# Shaping an antibody against a Bacillus DUF2325 protein

The target is a DUF2325 domain-containing protein from Bacillus, possibly just one domain of it: MNIAIIGGINVKRNIKKIEAEYNCRLLIDDGLGCKKKRIYKKMVQESDVIVMRTSGISHLSMETVKDLAKSLNRPLVFTSNMGGFKSVLTLCQEKLAEERGN

The starting binder is an antibody Fv: VH: QVQLVQSGAEVKKPGSSVKVSCKASGGSVKRLIIGWVRQAPGQGLEWVGSVIISSGTTNYARKFQGRVTITADKSSNIAYMELTSLRFEDTAVYYCARTRKLQPFRVPGRIHYFMNVWGQGTTVTVSS VL: QSALTQPPSASGSPGQSVTISCTGTYNDVGKIYSVSWYQQHAGKVPKLMIFEVDLPKSGVPDRFSGSKSGNTASLTVSGLQAEDEADYYCSSNEDSSTITVFGGGTKLTVL

Predicted structure:
């Protein structure tokens, strides 16, 4: 499962360990600044699910990713919760199960 | 968000039967799996069986085989659990629960089932 | 008797950590590949806390954590609070089927 996380998450030291333990790939961006449409398009194209951690991301990044996820028909989850990776993974599993009717 | 509402409390005599209903509403109701769990007074949780609402496919705990029948009405998203030849020890709260599945991260080729939404419970009392 | 064995009770003082174990008792039935944990307050319905060993259900406080080593799963409650006083059940599945097994339950007391 490929997961895009936009709005930052503190997993940088443990990315490879997390990917191995949970059988996933993480694509991560801090969600700050502007002119990231090309980066976000690639991230959305490569992902099975996209998580936007709305605390601290720019409005432009939020709208850009929302539009890309809709146009590419990718599941998108918003959260204001700044919890760790396990909480993010729970949201992803819940969203994918909902989309699949599981 | 799926919600589960169960039928009301029942008082039954030994040797009779009880049929408890569980209606699923709200949220995504596709591919619903409803599990049945009972709890006798002061005792732990005991799995009774399950049904996949769309197909009617069932599984029963060995202890209840021959006495339990679990059915489903796909059009209304209602599951039923019928327990026959009631005994005093069948006095319990009977829960329905939506069962979800996922593929475990650590053991490919297995399926993990867990109960993420629970009904309010139906008290069944078997008394003379 | 359950294929999953839990201690019947556990206790701790406020602020402490308590760990509840869940061990498979049979080679072919009691093997734990995945586990879920349920909390039940007295007179209330059970509530899913942890699934797939260590994933918290949405809304579960971070002080609840799961782990697994060999055929033993563990639920750890850190920063123990009075409202954590409840019964806790582990659960697993037989052979990738919906057939579900619960542990006997652990009564957690906050002193």
């Amino acid at each position: 499962m490929n997961i895009a996380i936009i709005g930052g998450i503190n997993v940088k030291r443990n990315i490879k360990k997390i990917e191995a333990e949970y059988n996933c790939r993480l694509l991560i961006d801090d969600g700050l600044g502007c002119k990231k449409k090309r980066i976000y398009k690639k991230m959305v194209q490569e992902s099975d699910v996209i998580v936007m951690r709305t605390s601290g991301i720019s409005h432009l990044s939020m709208e850009t990713v929302k539009d890309l996820a809709k146009s590419l028909n990718r599941p998108l989850v918003f959260t204001s919760n700044m919890g760790g990776f396990k909480s993010v993974l729970t949201l992803c599993q819940e969203k994918l199960a909902e989309e699949r009717g599981n | 968000q799926v919600q589960l509402v169960q039928s009301g409390a029942e008082v039954k005599k030994p040797g009779s039967s009880v049929k408890v209903s569980c209606k699923a509403s709200g949220g995504s109701v596709k591919r619903l799996i409803i599990g049945w769990v009972r709890q006798a007074p002061g005792q732990g949780l005991e799995w009774v069986g399950s049904v996949i609402i769309s197909s009617g496919t069932t599984n029963y705990a060995r202890k209840f085989q021959g006495r339990v029948t679990i059915t489903a009405d796909k059009s209304s998203n209602i599951a039923y659990m019928e327990l026959t030849s009631l005994r005093f020890e069948d006095t319990a709260v009977y829960y329905c629960a939506r069962t979800r599945k996922l593929q475990p991260f650590r053991v490919p080729g297995r399926i993990h089932y867990f109960m993420n939404v629970w009904g309010q419970g139906t008290t069944v009392t078997v008394s003379s | 008797q359950s294929a999953l064995t839990q201690p019947p009770s556990a206790s701790g003082s406020p602020g402490q950590s308590v760990t509840i174990s869940c061990t498979g008792t049979y080679n072919d039935v009691g093997k734990i590949y995945s586990v879920s944990w349920y909390q039940q307050h007295a007179g209330k319905v059970p509530k899913l806390m942890i699934f797939e060993v260590d994933l918290p259900k949405s809304g579960v406080p971070d002080r609840f954590s799961g782990s697994k080593s060999g055929n033993t799963a563990s639920l750890t409650v850190s920063g123990l609070q009075a409202e954590d006083e409840a019964d806790y059940y582990c659960s697993s599945n037989e052979d990738s089927s919906t057939i579900t097994v619960f542990g006997g339950g652990t009564k957690l007391t906050v002193l």

The site combines the target's helical residues E21 and Y22, a helical stretch from K86 to R100, and the tail at G101 and N102. The antibody meets it mainly through CDR-H1, CDR-H3 and CDR-L2. Numbering is sequential along each chain.

All structures and binding changes here are computed, and none has been checked by measurement. Each design is compared with the parent sequence, meaning the best one so far.

## CDR-L2 and CDR-H3 around target Y22

What does light-chain D54N do? The aspartate forms a salt bridge with target K86 and a hydrogen bond with Y22, but lies near the like-charged E21.

Result: The design comes out far behind in the prediction, with no reliable placement. Here, losing the salt bridge may cost more than relieving the repulsion gains.

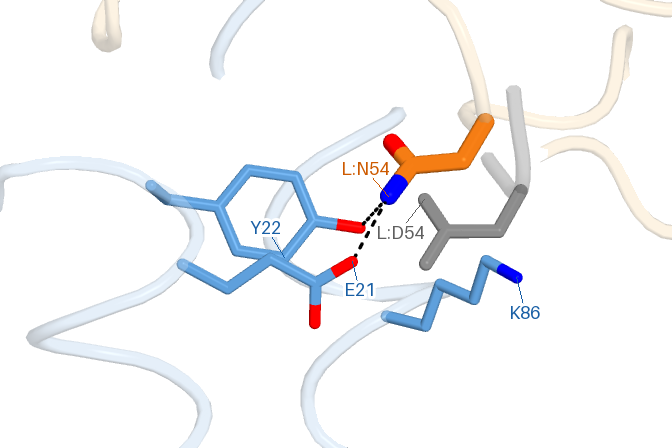
Light-chain D54N near target E21, Y22 and K86, with the old side chain gray, the new one orange and target residues blue. Only one of the repeated predictions is pictured each time, with dashes for its possible hydrogen bonds; the description keeps to bonds found in a majority of the models.

What about heavy-chain R100D/F105W/R106Y? R100 hydrogen-bonds to the backbone of target N102, F105 rests on Y22, L89 and Q93, and R106 pairs with E21.

Result: This is a far poorer predicted binder, without a dependable pose. Two positive charges disappear and a ring grows, so the cause cannot be isolated.

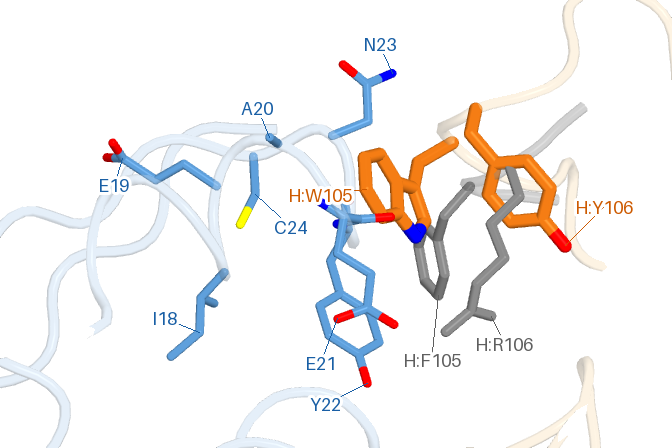
Heavy-chain F105W/R106Y overlaid on the parent's pose, beside target I18 through C24.

How does light-chain D54N fare alongside heavy-chain I53V/Q103H? Neither I53 nor Q103 has a steady target contact.

Result: It comes out ahead in the prediction and becomes the parent sequence. H103 hydrogen-bonds to target R100 and, through its backbone, to Q93, while heavy-chain F105 now reaches M1, I3 and N23. N54 keeps the Y22 hydrogen bond, but the salt bridges to K86 and E21 are gone. Since D54N alone is predicted to be harmful, the heavy-chain pair probably compensates.

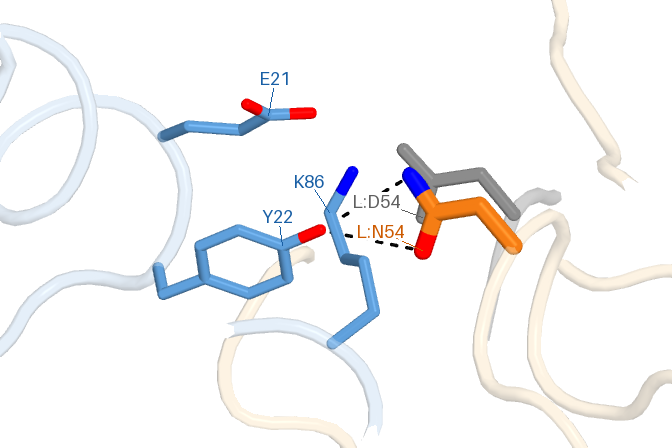
Light-chain D54N with target E21, Y22 and K86.

What happens with heavy-chain F105L? The ring now lies among target M1, I3, Y22, L89, C92, Q93 and L96.

Result: The modelled interaction gets much weaker. Leucine packs only against M1 and Y22, and heavy-chain H103 loses its hydrogen bonds. In this parent, the smaller side chain seems to underfill a largely hydrophobic pocket.

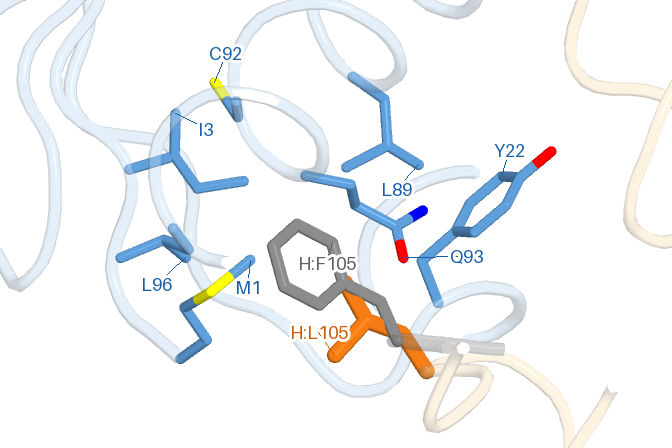
Heavy-chain F105L among target M1, I3, Y22, L89, C92, Q93 and L96.

What of heavy-chain L102I/F105P/V107I with light-chain N54R? L102 touches target Q93, F105 occupies the pocket, V107 grazes N23, and N54 contacts Y22 and K86.

Result: The design is predicted to bind far more weakly, and no convincing pose emerges. Proline lacks a backbone hydrogen-bond donor and arginine may repel target K86; either could contribute.

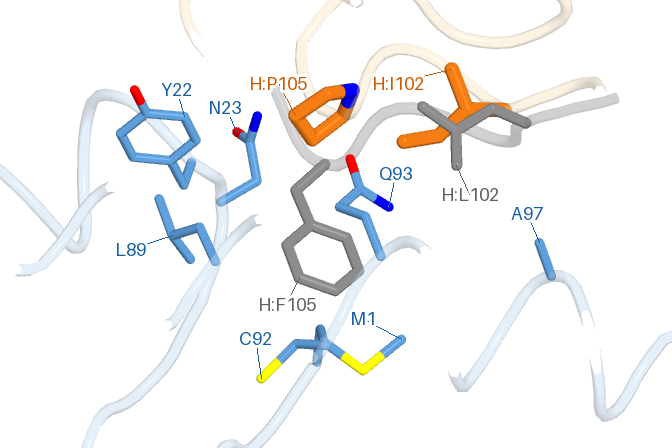
Heavy-chain L102I/F105P overlaid on the parent's pose, near target M1, Y22, L89, Q93 and A97.

## The light chain along the K86 helix

Does light-chain V53L matter? This CDR-L2 valine has no lasting contact with the target.

Result: The mutation is predicted to be helpful and is carried forward. Leucine makes no steady contact either, but light-chain L55 regains target K86 and S58 regains its hydrogen bond to E94, while F51 leaves E94. The effect is probably indirect, through the loop's shape.

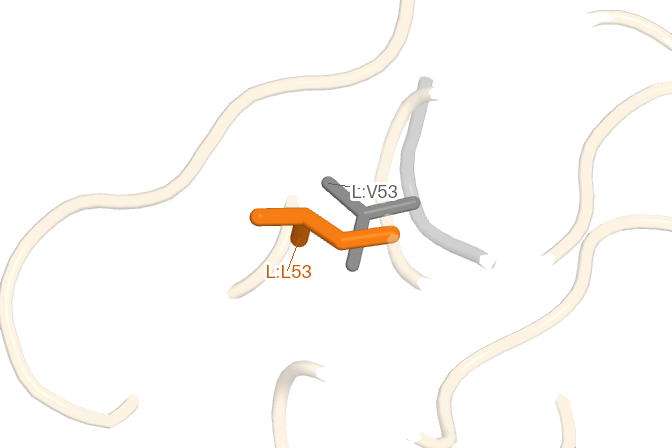
Light-chain V53L, with no target residue close enough to draw.

How about heavy-chain R106D with light-chain F51Q/P56R? R106 lies against target E21 and Y22, and the framework residue F51 against T90 and Q93. P56 touches K86, and its backbone hydrogen-bonds to T90.

Result: It falls far behind in the prediction, with its placement uncertain. Aspartate near target E21 and arginine near K86 could both bring like charges together.

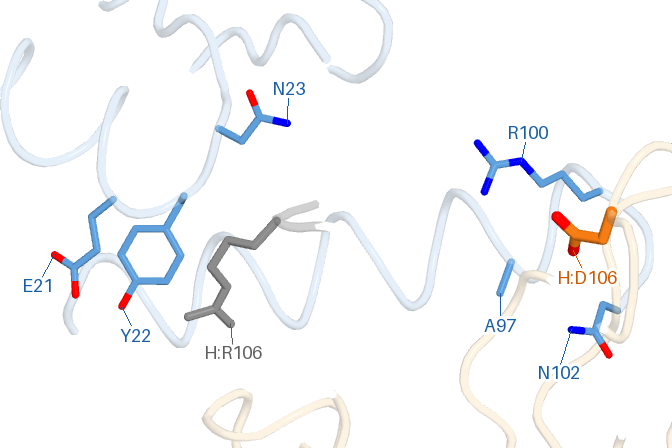
Heavy-chain R106D overlaid on the parent's pose, with target residues including E21, Y22 and N23.

## The heavy-chain loops, from pocket to tail

What does heavy-chain F105L do in this parent? The ring currently contacts target M1, I3, L89 and Q93.

Result: The design is a poorer predicted binder. Leucine keeps M1 and Q93 and picks up Y22, but loses I3 and L89, which suggests a shallower fit here.

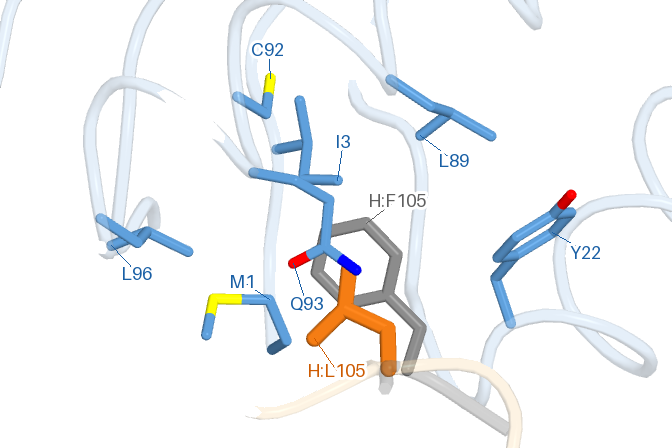
Heavy-chain F105L with target residues including M1, I3, Y22, L89 and Q93.

What follows from heavy-chain N116D? This CDR-H3 asparagine has no steady target partner.

Result: The modelled interaction gets weaker. Aspartate also stays off the target. Heavy-chain R100 gains a salt bridge to target E98, but heavy-chain K30, H103 and F105 lose contacts with G101, R100 and N23, respectively. The added charge may rearrange the loop.

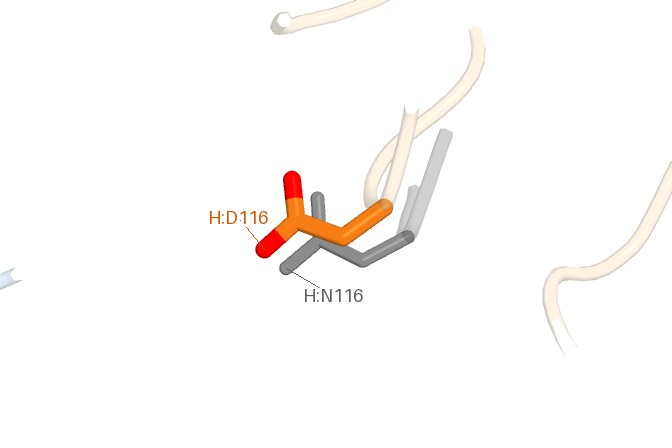
Heavy-chain N116D, with no target residue near enough to show.

And heavy-chain K101T? The lysine rests against target N102 and forms a backbone hydrogen bond with it.

Result: The mutation is predicted to be very harmful. Threonine keeps both contacts, and although heavy-chain H103 slips off target R100, the contacts do not explain so large a drop.

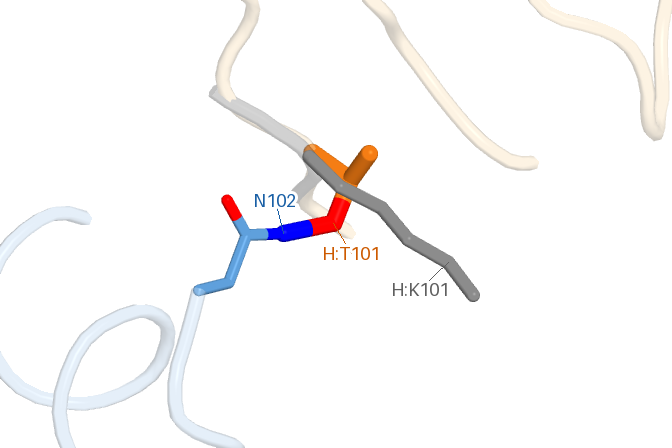
Heavy-chain K101T beside target N102.

What comes of heavy-chain K30R/I52S/H103P/F105L? K30 touches target G101, I52 has no steady contact, H103 meets Q93 and R100, and F105 sits in the pocket.

Result: The design is predicted to bind much more weakly, and the pose shifts. R30 leaves the target, P103 touches L96, and L105 moves to M1, D48 and L96. Hydrogen bonds to target Q93, N102 and Y22 disappear, perhaps because proline reshapes the loop.

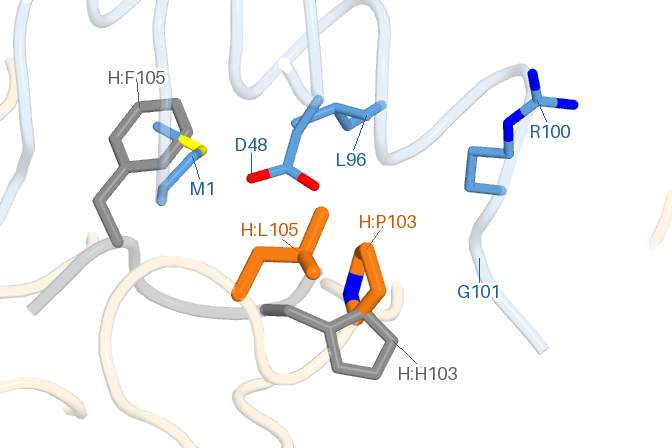
Heavy-chain H103P/F105L with the parent overlaid on the new pose, near target M1, D48, L96, R100 and G101.

What about heavy-chain R31L/R100Q/F105T with light-chain L55N? R31 touches target G101, R100 hydrogen-bonds to the E94 and N102 backbones, F105 holds the pocket, and L55 covers K86 and L89.

Result: This is a much poorer predicted binder, with no trustworthy pose. Making two hydrophobic contacts polar while removing two arginines plausibly weakens several anchors at once.

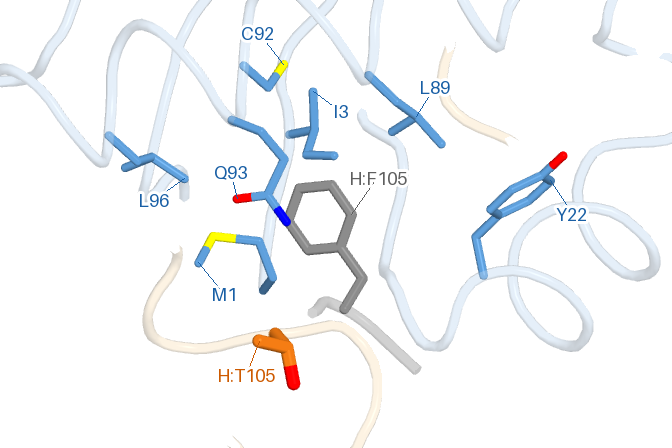
Heavy-chain F105T overlaid on the parent's pose, among target residues including M1, I3, L89 and Q93.

## Across both chains

How does heavy-chain V29S/I52T/F105L fare with light-chain N54D? V29 and I52 lack steady contacts, F105 touches target M1, I3, L89 and Q93, and N54 meets Y22 and K86.

Result: It is predicted to bind more tightly and becomes the parent sequence. D54 restores the salt bridge with target K86, and S29 brushes G101 and N102. L105 contacts M1, Y22, L89 and Q93, keeping the backbone bond to N23. Because F105L alone comes out behind in earlier predictions, the accompanying mutations probably offset or accommodate it, though none can be credited individually.

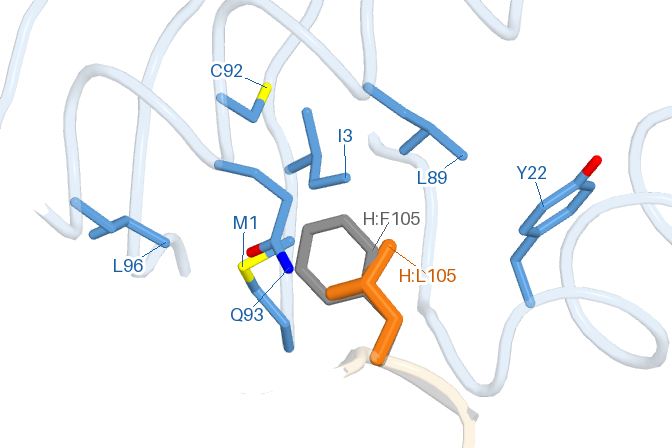
Heavy-chain F105L surrounded by target residues including M1, Y22, L89 and Q93.

What happens with heavy-chain P104T/R106Y and light-chain K57H? P104 and K57 only graze target Q93 and E94, respectively, while R106 lies against E21 and Y22.

Result: The modelled interaction gets far weaker and the pose is unresolved. Losing proline's rigidity, or positive charge near the target's glutamates, could be responsible.

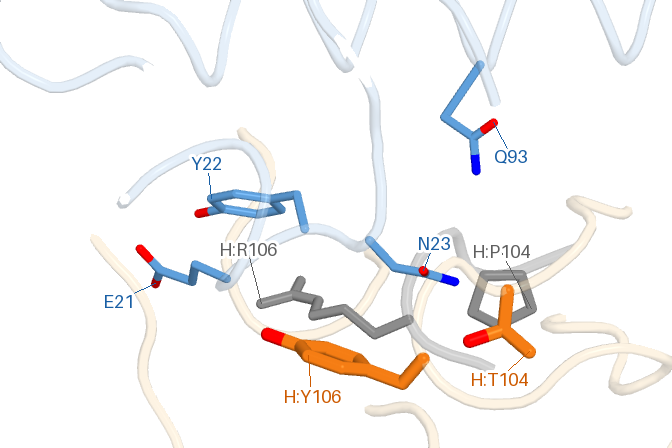
Heavy-chain P104T/R106Y overlaid on the parent's pose, near target E21, Y22, N23 and Q93.

What of heavy-chain L102Y with light-chain F51I/L55F? L102 lightly touches target Q93 and A97, F51 rests on T90, and L55 on L89.

Result: The design comes out far behind in the prediction, without a reliable placement. The new side chains may fit the helix poorly, but their effects cannot be separated.

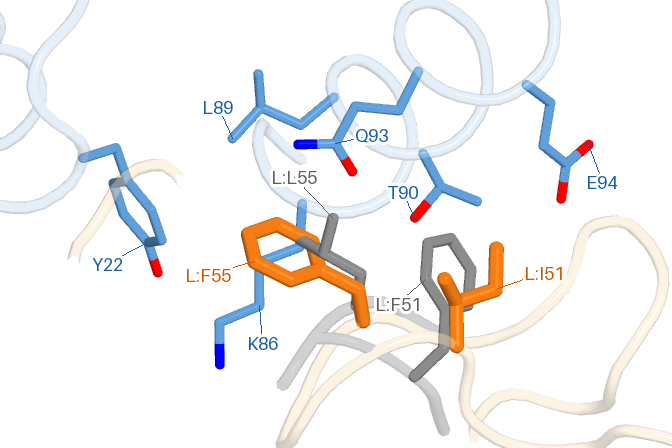
Light-chain F51I/L55F with target Y22, K86, L89, T90, Q93 and E94.

How about heavy-chain R31E/R100Y/K101L with light-chain E52Y? R31 shares a backbone hydrogen bond with target G101, R100 and K101 contact N102, and E52 hydrogen-bonds to Q93.

Result: The combination is predicted to be very harmful and yields no credible pose. Removing positive charge may be unfavorable near target E94, E98 and the chain's end.

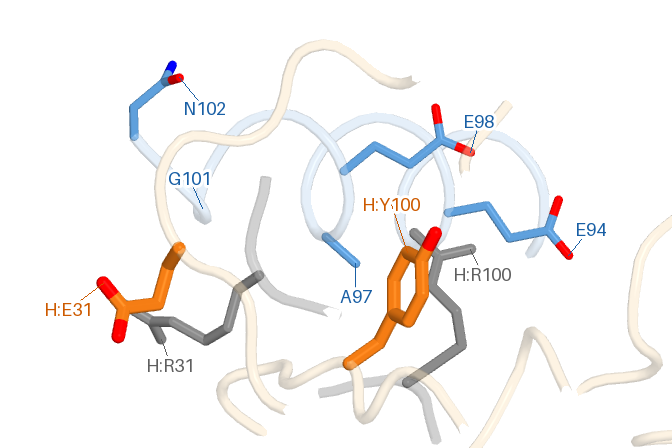
Heavy-chain R31E/R100Y near target E94, A97, E98, G101 and N102.

## What this target wants

The best design carries heavy-chain V29S/I52T/I53V/Q103H/F105L and light-chain V53L. It is a far better predicted binder than the start, with a confidently modelled interface: VH: QVQLVQSGAEVKKPGSSVKVSCKASGGSSKRLIIGWVRQAPGQGLEWVGSVTVSSGTTNYARKFQGRVTITADKSSNIAYMELTSLRFEDTAVYYCARTRKLHPLRVPGRIHYFMNVWGQGTTVTVSS VL: QSALTQPPSASGSPGQSVTISCTGTYNDVGKIYSVSWYQQHAGKVPKLMIFELDLPKSGVPDRFSGSKSGNTASLTVSGLQAEDEADYYCSSNEDSSTITVFGGGTKLTVL

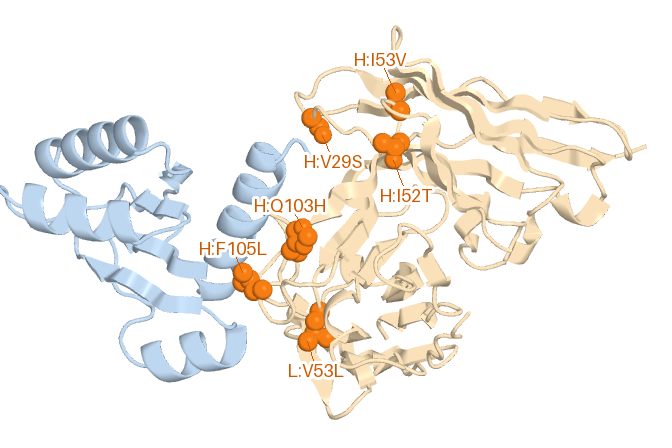
The final complex, with the target pale blue, the binder pale orange and side chains that differ from the start as orange spheres.

The predictions favor a hydrophobic residue at heavy-chain 105, against target M1, Y22, L89 and Q93. Phenylalanine wins the direct comparisons, and leucine comes out ahead only in combination. Nearby, they favor heavy-chain H103 at target Q93 and R106 beside E21 and Y22. At the tail, they favor keeping the basic heavy-chain residues K30, R31, R100 and K101, although only K101 is tested alone.

On the light chain, the predictions favor leucine at 53 and a hydrogen-bonding side chain at 54, where aspartate also pairs with target K86. Nonpolar F51, L55 and P56 cover the target helix, while E52 and S58 hydrogen-bond to Q93 and E94.

The predictions argue against heavy-chain K101T and N116D. With less certainty, because these occur only in combinations, they also disfavor new prolines in CDR-H3, polar replacements for the hydrophobic contacts, and added charges that match their target neighbors.